The target is a DUF4286 domain-containing protein from Elizabethkingia.

Target sequence: MSVLSVTFHVESKVQPQWYDFLEKEFPGLIENLYDLEKYIFSEVSSSYIDEGKNYNLLMIFGDHEIRAGFLLNEMQNLSEIIHGKFSQEEVMIFITELNPITKKL

Starting nanobody, numbered sequentially along the chain: QVQLVESGGGLVQAGGSLRLSCAASESTLIIWYMGWFRQAPGPEREFVATIKLIDDSTYYRNSVKGRFTISRDNAKNTVYLQMNNMKPEDTAVYYCAALVVDPERGGNVYYYWGQGTQVTVSS

This is the structural model for those sequences.
Amino acid sequence: MSVLSVTFHVESKVQPQWYDFLEKEFPGLIENLYDLEKYIFSEVSSSYIDEGKNYNLLMIFGDHEIRAGFLLNEMQNLSEIIHGKFSQEEVMIFITELNPITKKL
Amino acid sequence: QVQLVESGGGLVQAGGSLRLSCAASESTLIIWYMGWFRQAPGPEREFVATIKLIDDSTYYRNSVKGRFTISRDNAKNTVYLQMNNMKPEDTAVYYCAALVVDPERGGNVYYYWGQGTQVTVSS
């Protein structure tokens, strides 16, 4: 099991456009990603953020090889689609690889 | 910005070998992964191999395991793909790709692609 944690930081001024994207396009994009076993997409709850909002896409893969291929292929495609609609200043993408130590699913 | 320049493509007979190179320009960005994708006539670009630059971990598409080897030269910021025992189905345009991290923007990530190099395997 391998995990990829992707955080999107979305500036306040583009929130309406981001909500529209999440409603109309994002579900179709996620369902078209190859080799993705399970995911959770969430709005991040934080009292420390003065500007914008964070959203997290937590993804589970079968192994490290599948995750590495996904990171360089499917995540690249998703990033291009997002940055075709939002500048890199308006939506920033942060990626963390997580290697489970313990798990209960 | 990171610029990627591929070289080493060409024509080879089945069972032969080629070595591809990808040189990355110097940058303030940190290269996290470098790797290779390929696109044959028809559908999508497919993952071939990648190397994680912090620890040299390598990952391969199953169909190339044991035939292809990805490696790098730390001194030159260059990644190589050694392709042995080549088959006609390996015929494609091979693209170098890099996933980079901008430490000055909190770790924001960017993807860069080379222009591609043609590899043709004759039967």

All structures and binding outcomes described here come from computation, not from measurement.

Bottom line on L99Y+G107F+N108L: predicted binding is far poorer. In the starting binder's CDR3, L99 rests against the target's helical L71 and L72, and G107 grazes its strand at I93 and F94. N108 touches target M92 and F94 and hydrogen bonds to the I93 backbone. The variant has no reliable pose. Three larger side chains may crowd the interface, but their effects cannot be separated.

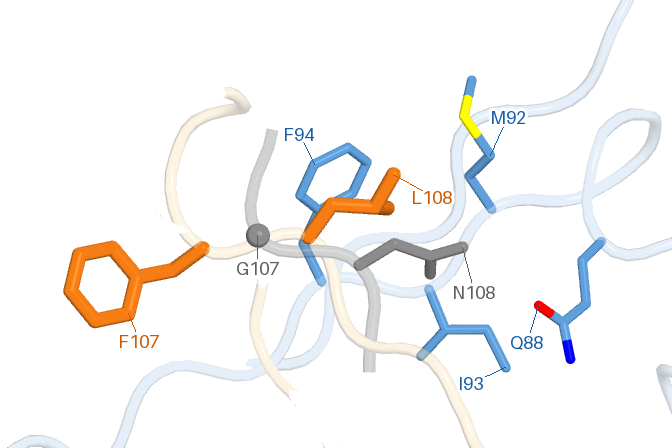
N108L and G107F near target Q88, M92, I93 and F94, with old side chains in gray, new ones in orange and target residues in blue. Dashes in these pictures mark polar contacts in a single prediction; the text counts only contacts that most of the models share.

The Y110Q variant is predicted to gain affinity. In CDR3, the tyrosine lies against the target's loop residue Q88, which the glutamine only brushes. Binder F47 picks up contact with target L72, while binder L99 loses it. The contacts do not clearly explain the gain, though the aromatic ring seems dispensable. This becomes the best design so far.

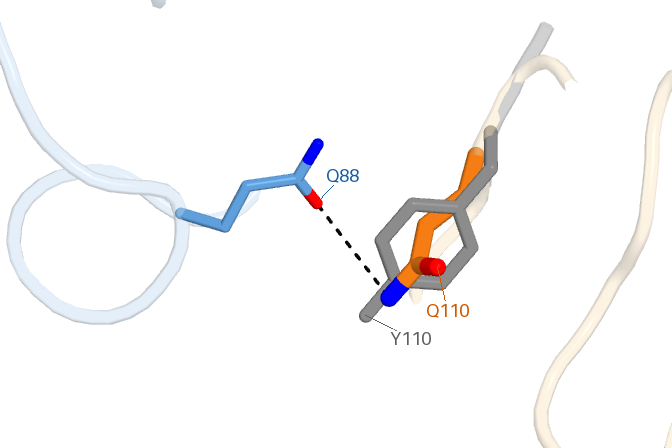
Y110Q beside target Q88.

With W32Y+T58N, the binder is expected to hold the target much more loosely than the best design so far. W32 in CDR1 covers target I95 and E97, whereas T58 in CDR2 makes no lasting contact. The variant cannot be placed with confidence. Losing tryptophan's broad surface against the strand is a plausible cause, although T58N may contribute. Neither replacement is kept.

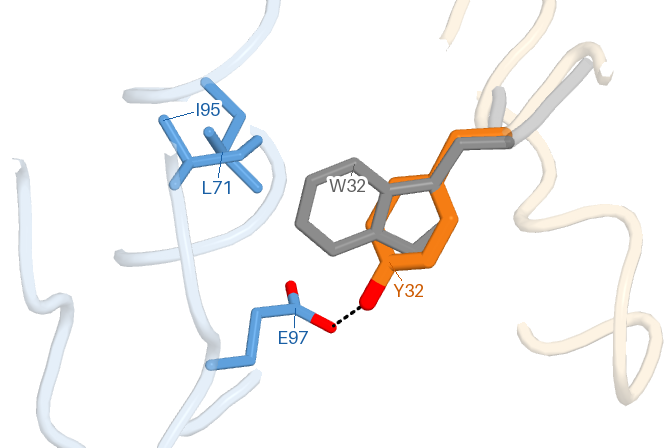
W32Y with target L71, I95 and E97.

Y111N likely makes the binder far weaker. The CDR3 tyrosine hydrogen bonds to the backbone of target L71 and lies along Q76 and S79 in the same helix. Asparagine bonds to the backbones of L71, L72 and Q76 but no longer reaches S79. Binder Y33, F47 and T50 all lose target L72, while F37 and F47 meet target G69 and Y59 meets target H64. The binder appears to shift, and the added hydrogen bonds apparently cannot make up for the ring's fit. Y111 stays.

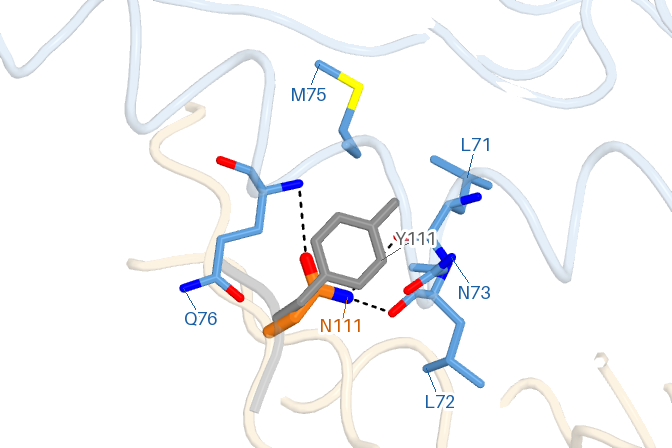
Y111N with target L71, L72, N73, M75 and Q76, the old binder laid onto the new pose.

For W32Y+Y33E+Q110E, the bottom line is much poorer predicted binding. Besides altering W32 and the light touch of Q110 on target Q88, this removes CDR1's Y33, which contacts target L71 and L72 and hydrogen bonds to E97. No dependable pose emerges. A glutamate at 33 could be repelled by E97 and would suit the leucines poorly, but W32Y was also in an earlier variant that lost its pose. All three are dropped.

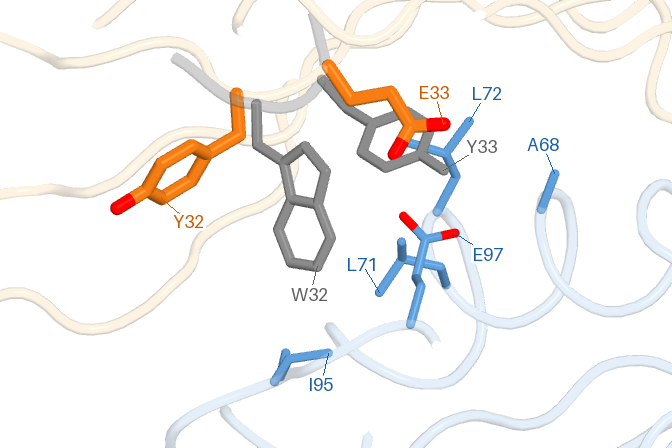
Y33E and W32Y with target A68, L71, L72, I95 and E97.

The T58L+L99V+Q110R variant loses affinity in the prediction. Binder position 58 remains without steady contact, and arginine at 110 skims target Q88 as glutamine did. The shorter V99 gives up leucine's contact with target L71 and only grazes L72, while binder V109 loses its packing against target I93. Thinner hydrophobic coverage may explain the loss, though no replacement is isolated. The Y110Q design remains the best so far.

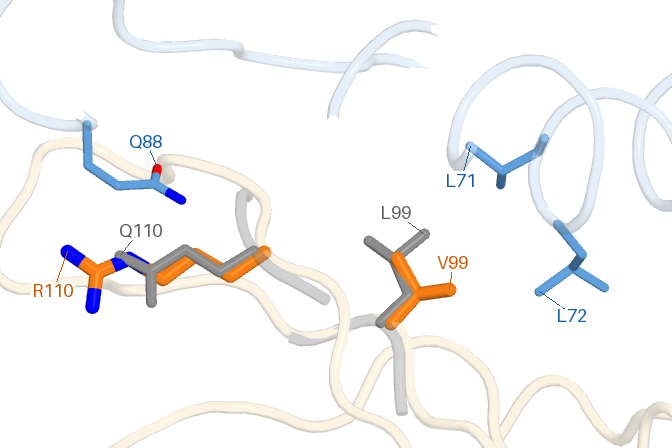
Q110R and L99V with target L71, L72 and Q88.

With Y59L, the modelled binder grips the target far more loosely. In CDR2, leucine touches the same helical target residues as tyrosine, E65 and A68. Elsewhere, binder F47 loses target L72, and the salt bridge from binder R105 to target E89 disappears. The local contacts do not account for so large a drop, but the flat ring may help set the angle of the whole binder. Y59 is retained.

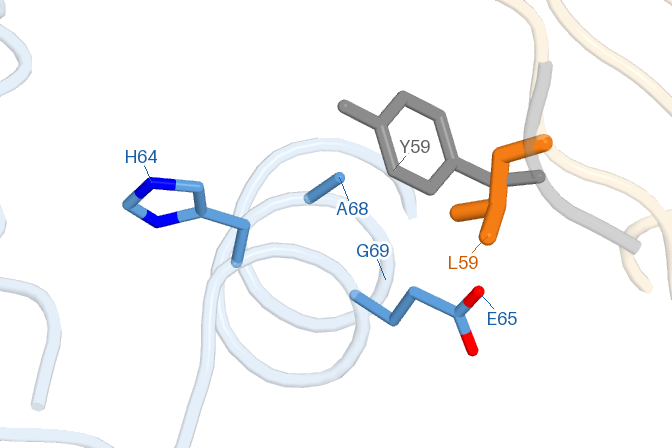
Y59L with target H64, E65, A68 and G69.

T50E+G107F likely makes for a much looser binder than the best design so far. T50 in CDR2 sits against target L72, and G107 makes slight contact with target F94. The variant has no trustworthy pose. Burying a charge against leucine would be costly, and phenylalanine may not fit where the loop had glycine. Either could be responsible, and both are discarded.

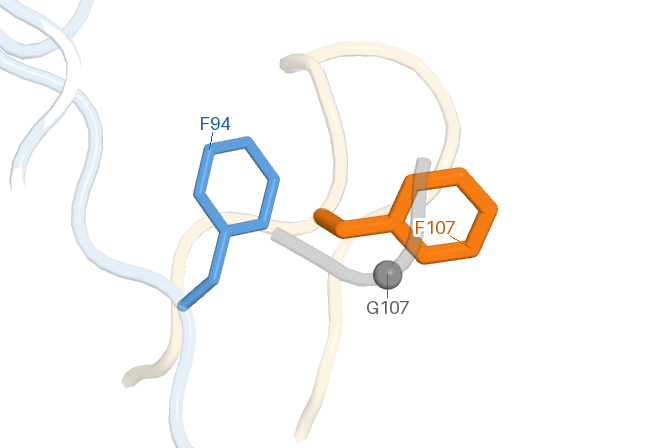
G107F beside target F94.

Bottom line on G106S+N108A: improved predicted binding. In CDR3, serine at 106 brushes target F94 just as glycine did. Alanine at 108 keeps the contacts with target M92 and F94 but gives up asparagine's hydrogen bond to the I93 backbone, so that bond appears unnecessary. A small nonpolar group may suit this hydrophobic strand surface, or serine may steady the loop. The two join Y110Q in the best design so far.

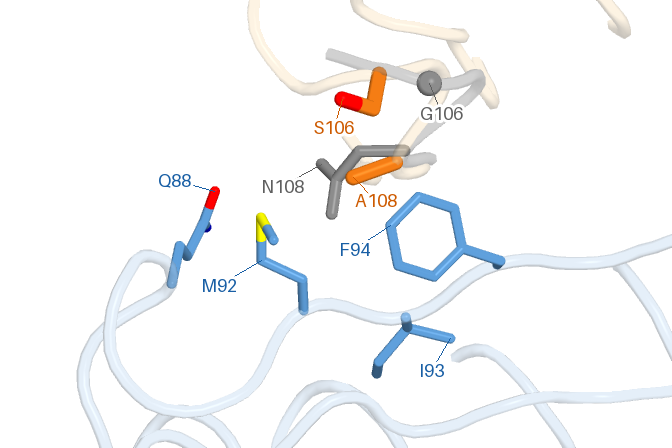
N108A and G106S with target Q88, M92, I93 and F94.

The L99I variant is computed to lose a great deal of affinity. Leucine here touches target L71, while isoleucine reaches both L71 and L72, and binder W32 gains L71 as well. These added contacts do not explain the result. Isoleucine branches closer to the backbone, which might sit awkwardly in this particular version of CDR3. The best design so far keeps L99.

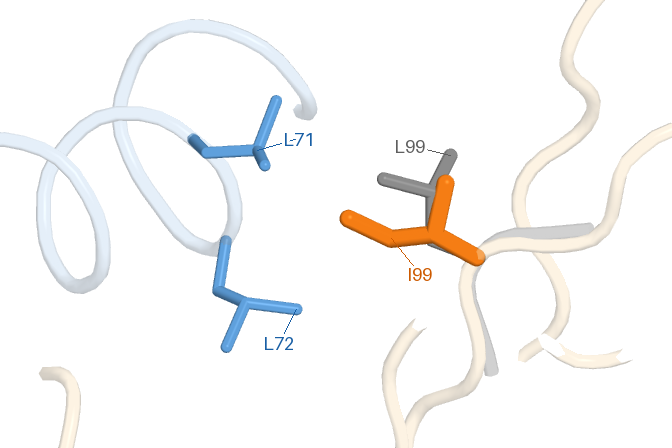
L99I with target L71 and L72.

With K52D+R105M+A108I, predicted binding is much looser. K52 in CDR2 forms a salt bridge with target E97. At this stage R105 hydrogen bonds to the backbone of target Q88 and leans on Q88 and M92, and A108 meets M92 and F94. No credible pose is found for the variant. Aspartate would face a like charge, methionine cannot supply arginine's side-chain hydrogen bond, and isoleucine adds bulk against the strand. Any of these could matter, and none is carried forward.

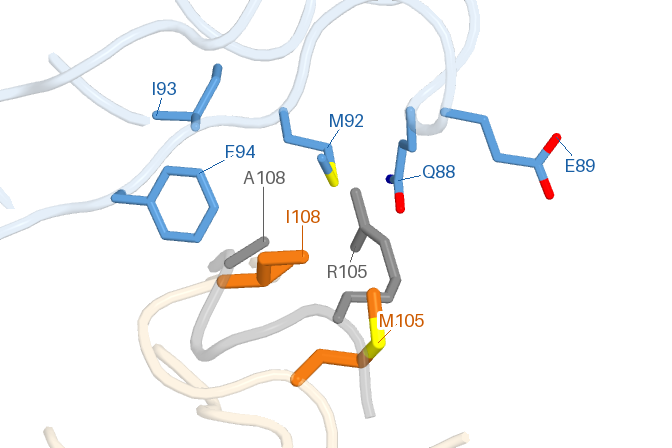
A108I and R105M with target Q88, E89, M92, I93 and F94.

Y59H+A108L+Y111L likely leaves the binder far weaker. Binder Y59 had covered target H64, E65 and A68, and Y111 had lain along M75, Q76 and S79 while bonding to the L71 backbone. Leucine also displaces the small A108 next to target M92 and F94. The variant's placement is too uncertain to read contacts from. The loss agrees with the earlier single replacements of both tyrosines, so it says little about A108L itself. The variant is set aside.

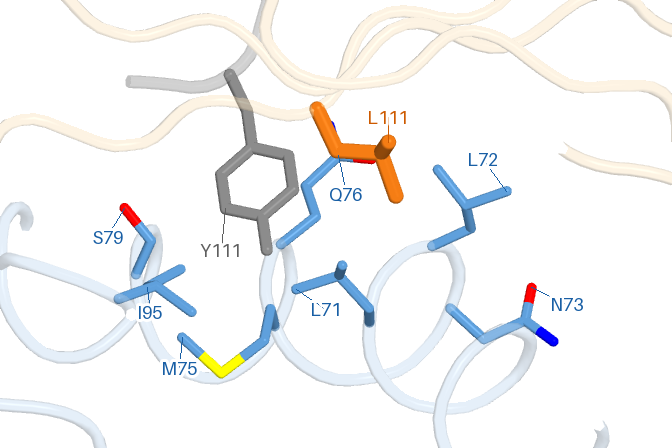
Y111L with target L71, L72, N73, M75, Q76, S79 and I95.

For L53W+L99I+Q110L, the bottom line is better predicted binding. Position 53 in CDR2 has no steady target contact with either residue, and L110 lies against target Q88 as Q110 did in the preceding design. I99 again reaches target L71 and L72, with binder W32 gaining L71. In the framework, F37 gains target Q76 and E44 gains target Y34, while binder Y33 loses L72 and V109 loses its packing with I93.

Since L99I alone was strongly unfavorable, one or both of its partners apparently change how it is accommodated, perhaps through loop shape. The contacts do not reveal which. All three enter the best design so far.

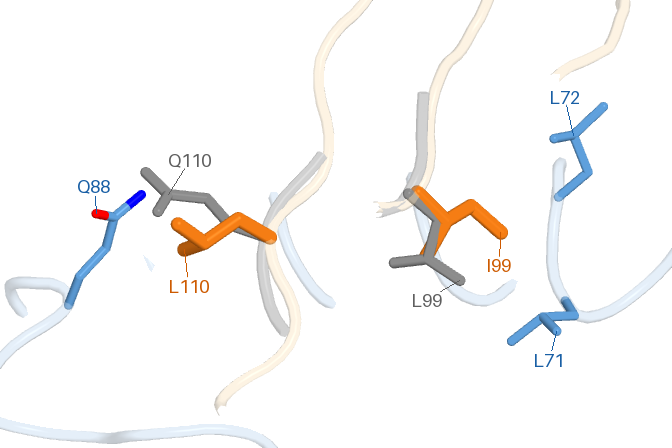
L99I and Q110L with target L71, L72 and Q88.

The G35L variant is expected to lose much of its affinity. G35 in CDR1 only just meets target L72, and with leucine there the binder has no reliable pose. Because this is a single replacement, the loss belongs to this position. Having no side chain probably leaves room for L72 or for neighboring binder residues, so glycine stays.

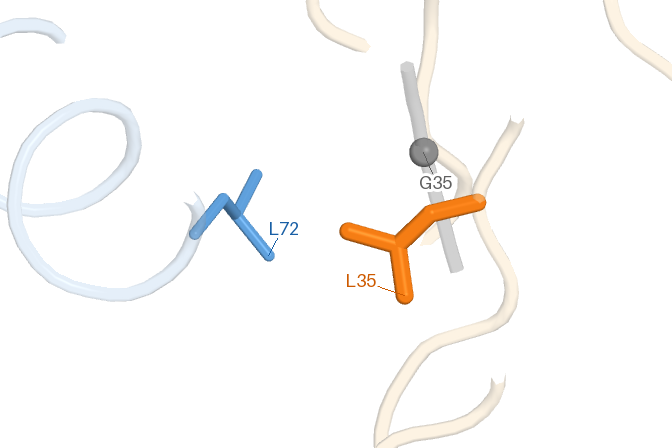
G35L beside target L72.

With M34I+Y59K+A97M, the binder is predicted to bind more loosely. Binder position 34 in CDR1 has no regular target contact before or after. K59 forms a salt bridge with target E65 but gives up tyrosine's packing along H64, E65 and A68. In CDR3, M97 only grazes target L72, which the smaller alanine sat against. Binder Y33 also loses packing with target E97, and the framework contacts from F37 to Q76 and E44 to Y34 go. The new charge pair seems not to offset these losses, and the variant is not kept.

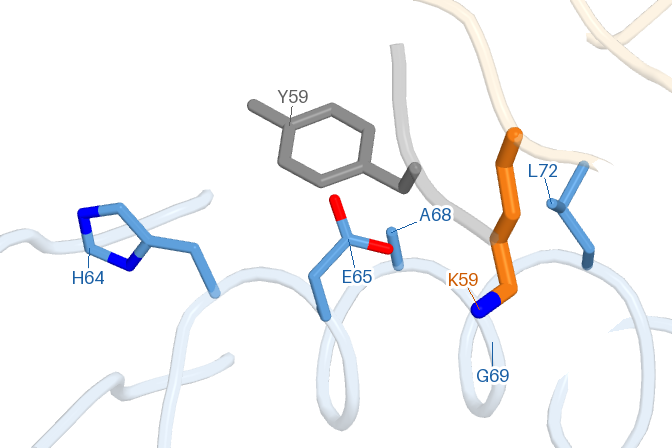
Y59K with target H64, E65, A68, G69 and L72.

L110V+Y111L likely makes the binder much looser than the best design so far. Before the change, L110 contacts target Q88, and Y111 spans M75, Q76 and S79. Afterwards there is no convincing pose. Leucine at 111 has neither the ring nor the hydroxyl for bonding to the target's L71 backbone, making it the likelier cause, though L110V is not tested alone. Both are left out.

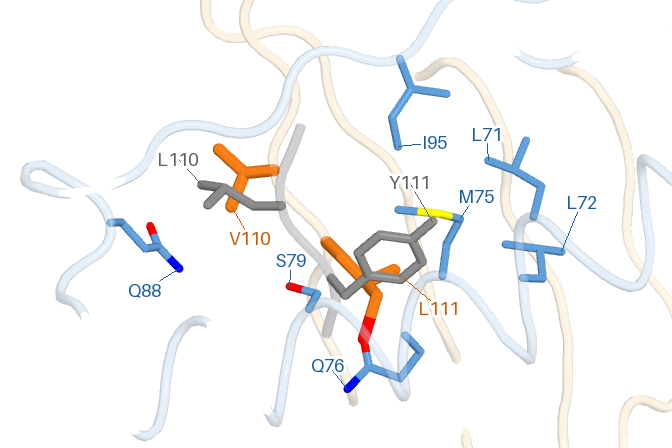
Y111L and L110V with target L71, L72, M75, Q76, S79, Q88 and I95.

Bottom line on Y59T+Y111R: far poorer predicted binding. Both tyrosines on the helical face of the target are removed, Y59 from H64, E65 and A68, and Y111 from L71, M75, Q76 and S79. The resulting pose is uncertain. Threonine is probably too short to cover its patch, and flexible, charged arginine a poor stand-in for a flat ring, though their shares are unknown. Neither is adopted.

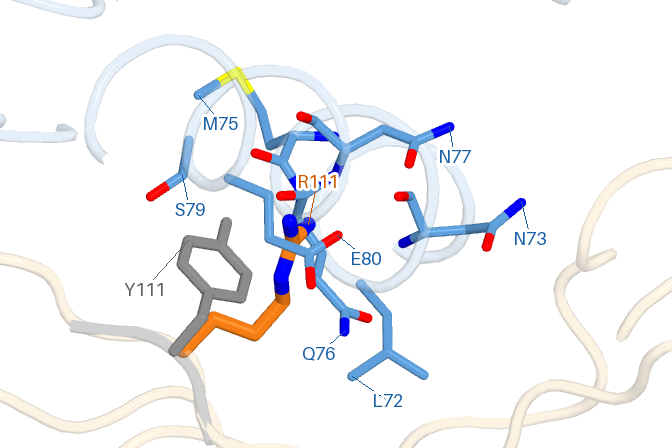
Y111R with target L72, N73, M75, Q76, N77, S79 and E80, the variant laid onto the earlier design's pose.

The overall best design carries L53W+L99I+G106S+N108A+Y110L relative to the start. It is predicted to bind far better than the starting nanobody, and its interface is modelled with confidence.

Final sequence: QVQLVESGGGLVQAGGSLRLSCAASESTLIIWYMGWFRQAPGPEREFVATIKWIDDSTYYRNSVKGRFTISRDNAKNTVYLQMNNMKPEDTAVYYCAAIVVDPERSGAVLYYWGQGTQVTVSS

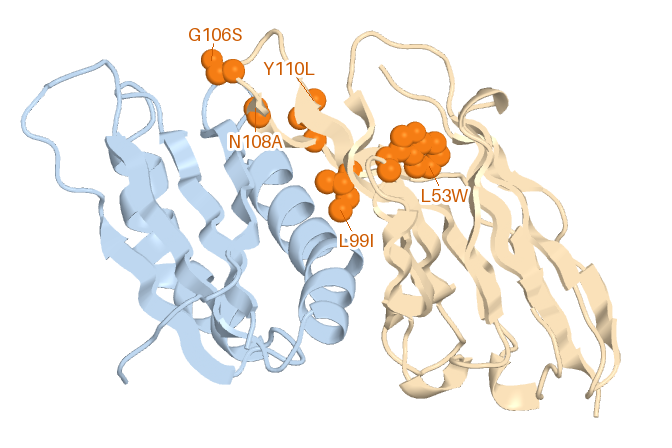
The final complex, with the target in pale blue, the binder in pale orange and side chains that differ from the start as orange spheres.

The predictions favor a binder that surrounds the target's hydrophobic L71 and L72 and extends onto the neighboring strand. Binder W32, Y33, F47, T50, A97 and I99 supply that cover, and glycine is favored at 35. Tyrosines at 59 and 111 flank it, the first along target H64, E65 and A68, and the second along M75, Q76 and S79 with a hydrogen bond to the L71 backbone. Every replacement tried at either tyrosine comes with weaker predicted binding.

On the strand, the favored design pairs the backbone of V109 with target I93 and sets a small alanine at 108 against M92 and F94. Binder K52, K65 and R105 form salt bridges with target E97, E65 and E89, respectively, and Y33 also hydrogen bonds to E97. Framework residues F37, E44, R45 and W113 extend the interface to target Y34, N73, Q76, N77 and E80. Position 110, beside target Q88, needs no ring, as both glutamine and leucine appear in improved designs.

The predictions argue against bulk at binder position 35 and, less certainly because the replacements came in groups, against bulk at 107 or 108, a smaller ring at 32 and acidic residues at 33, 50 or 52. Position 99 depends on context, with isoleucine favored only alongside W53 and L110. Extra contacts or hydrogen bonds do not by themselves mean tighter predicted binding.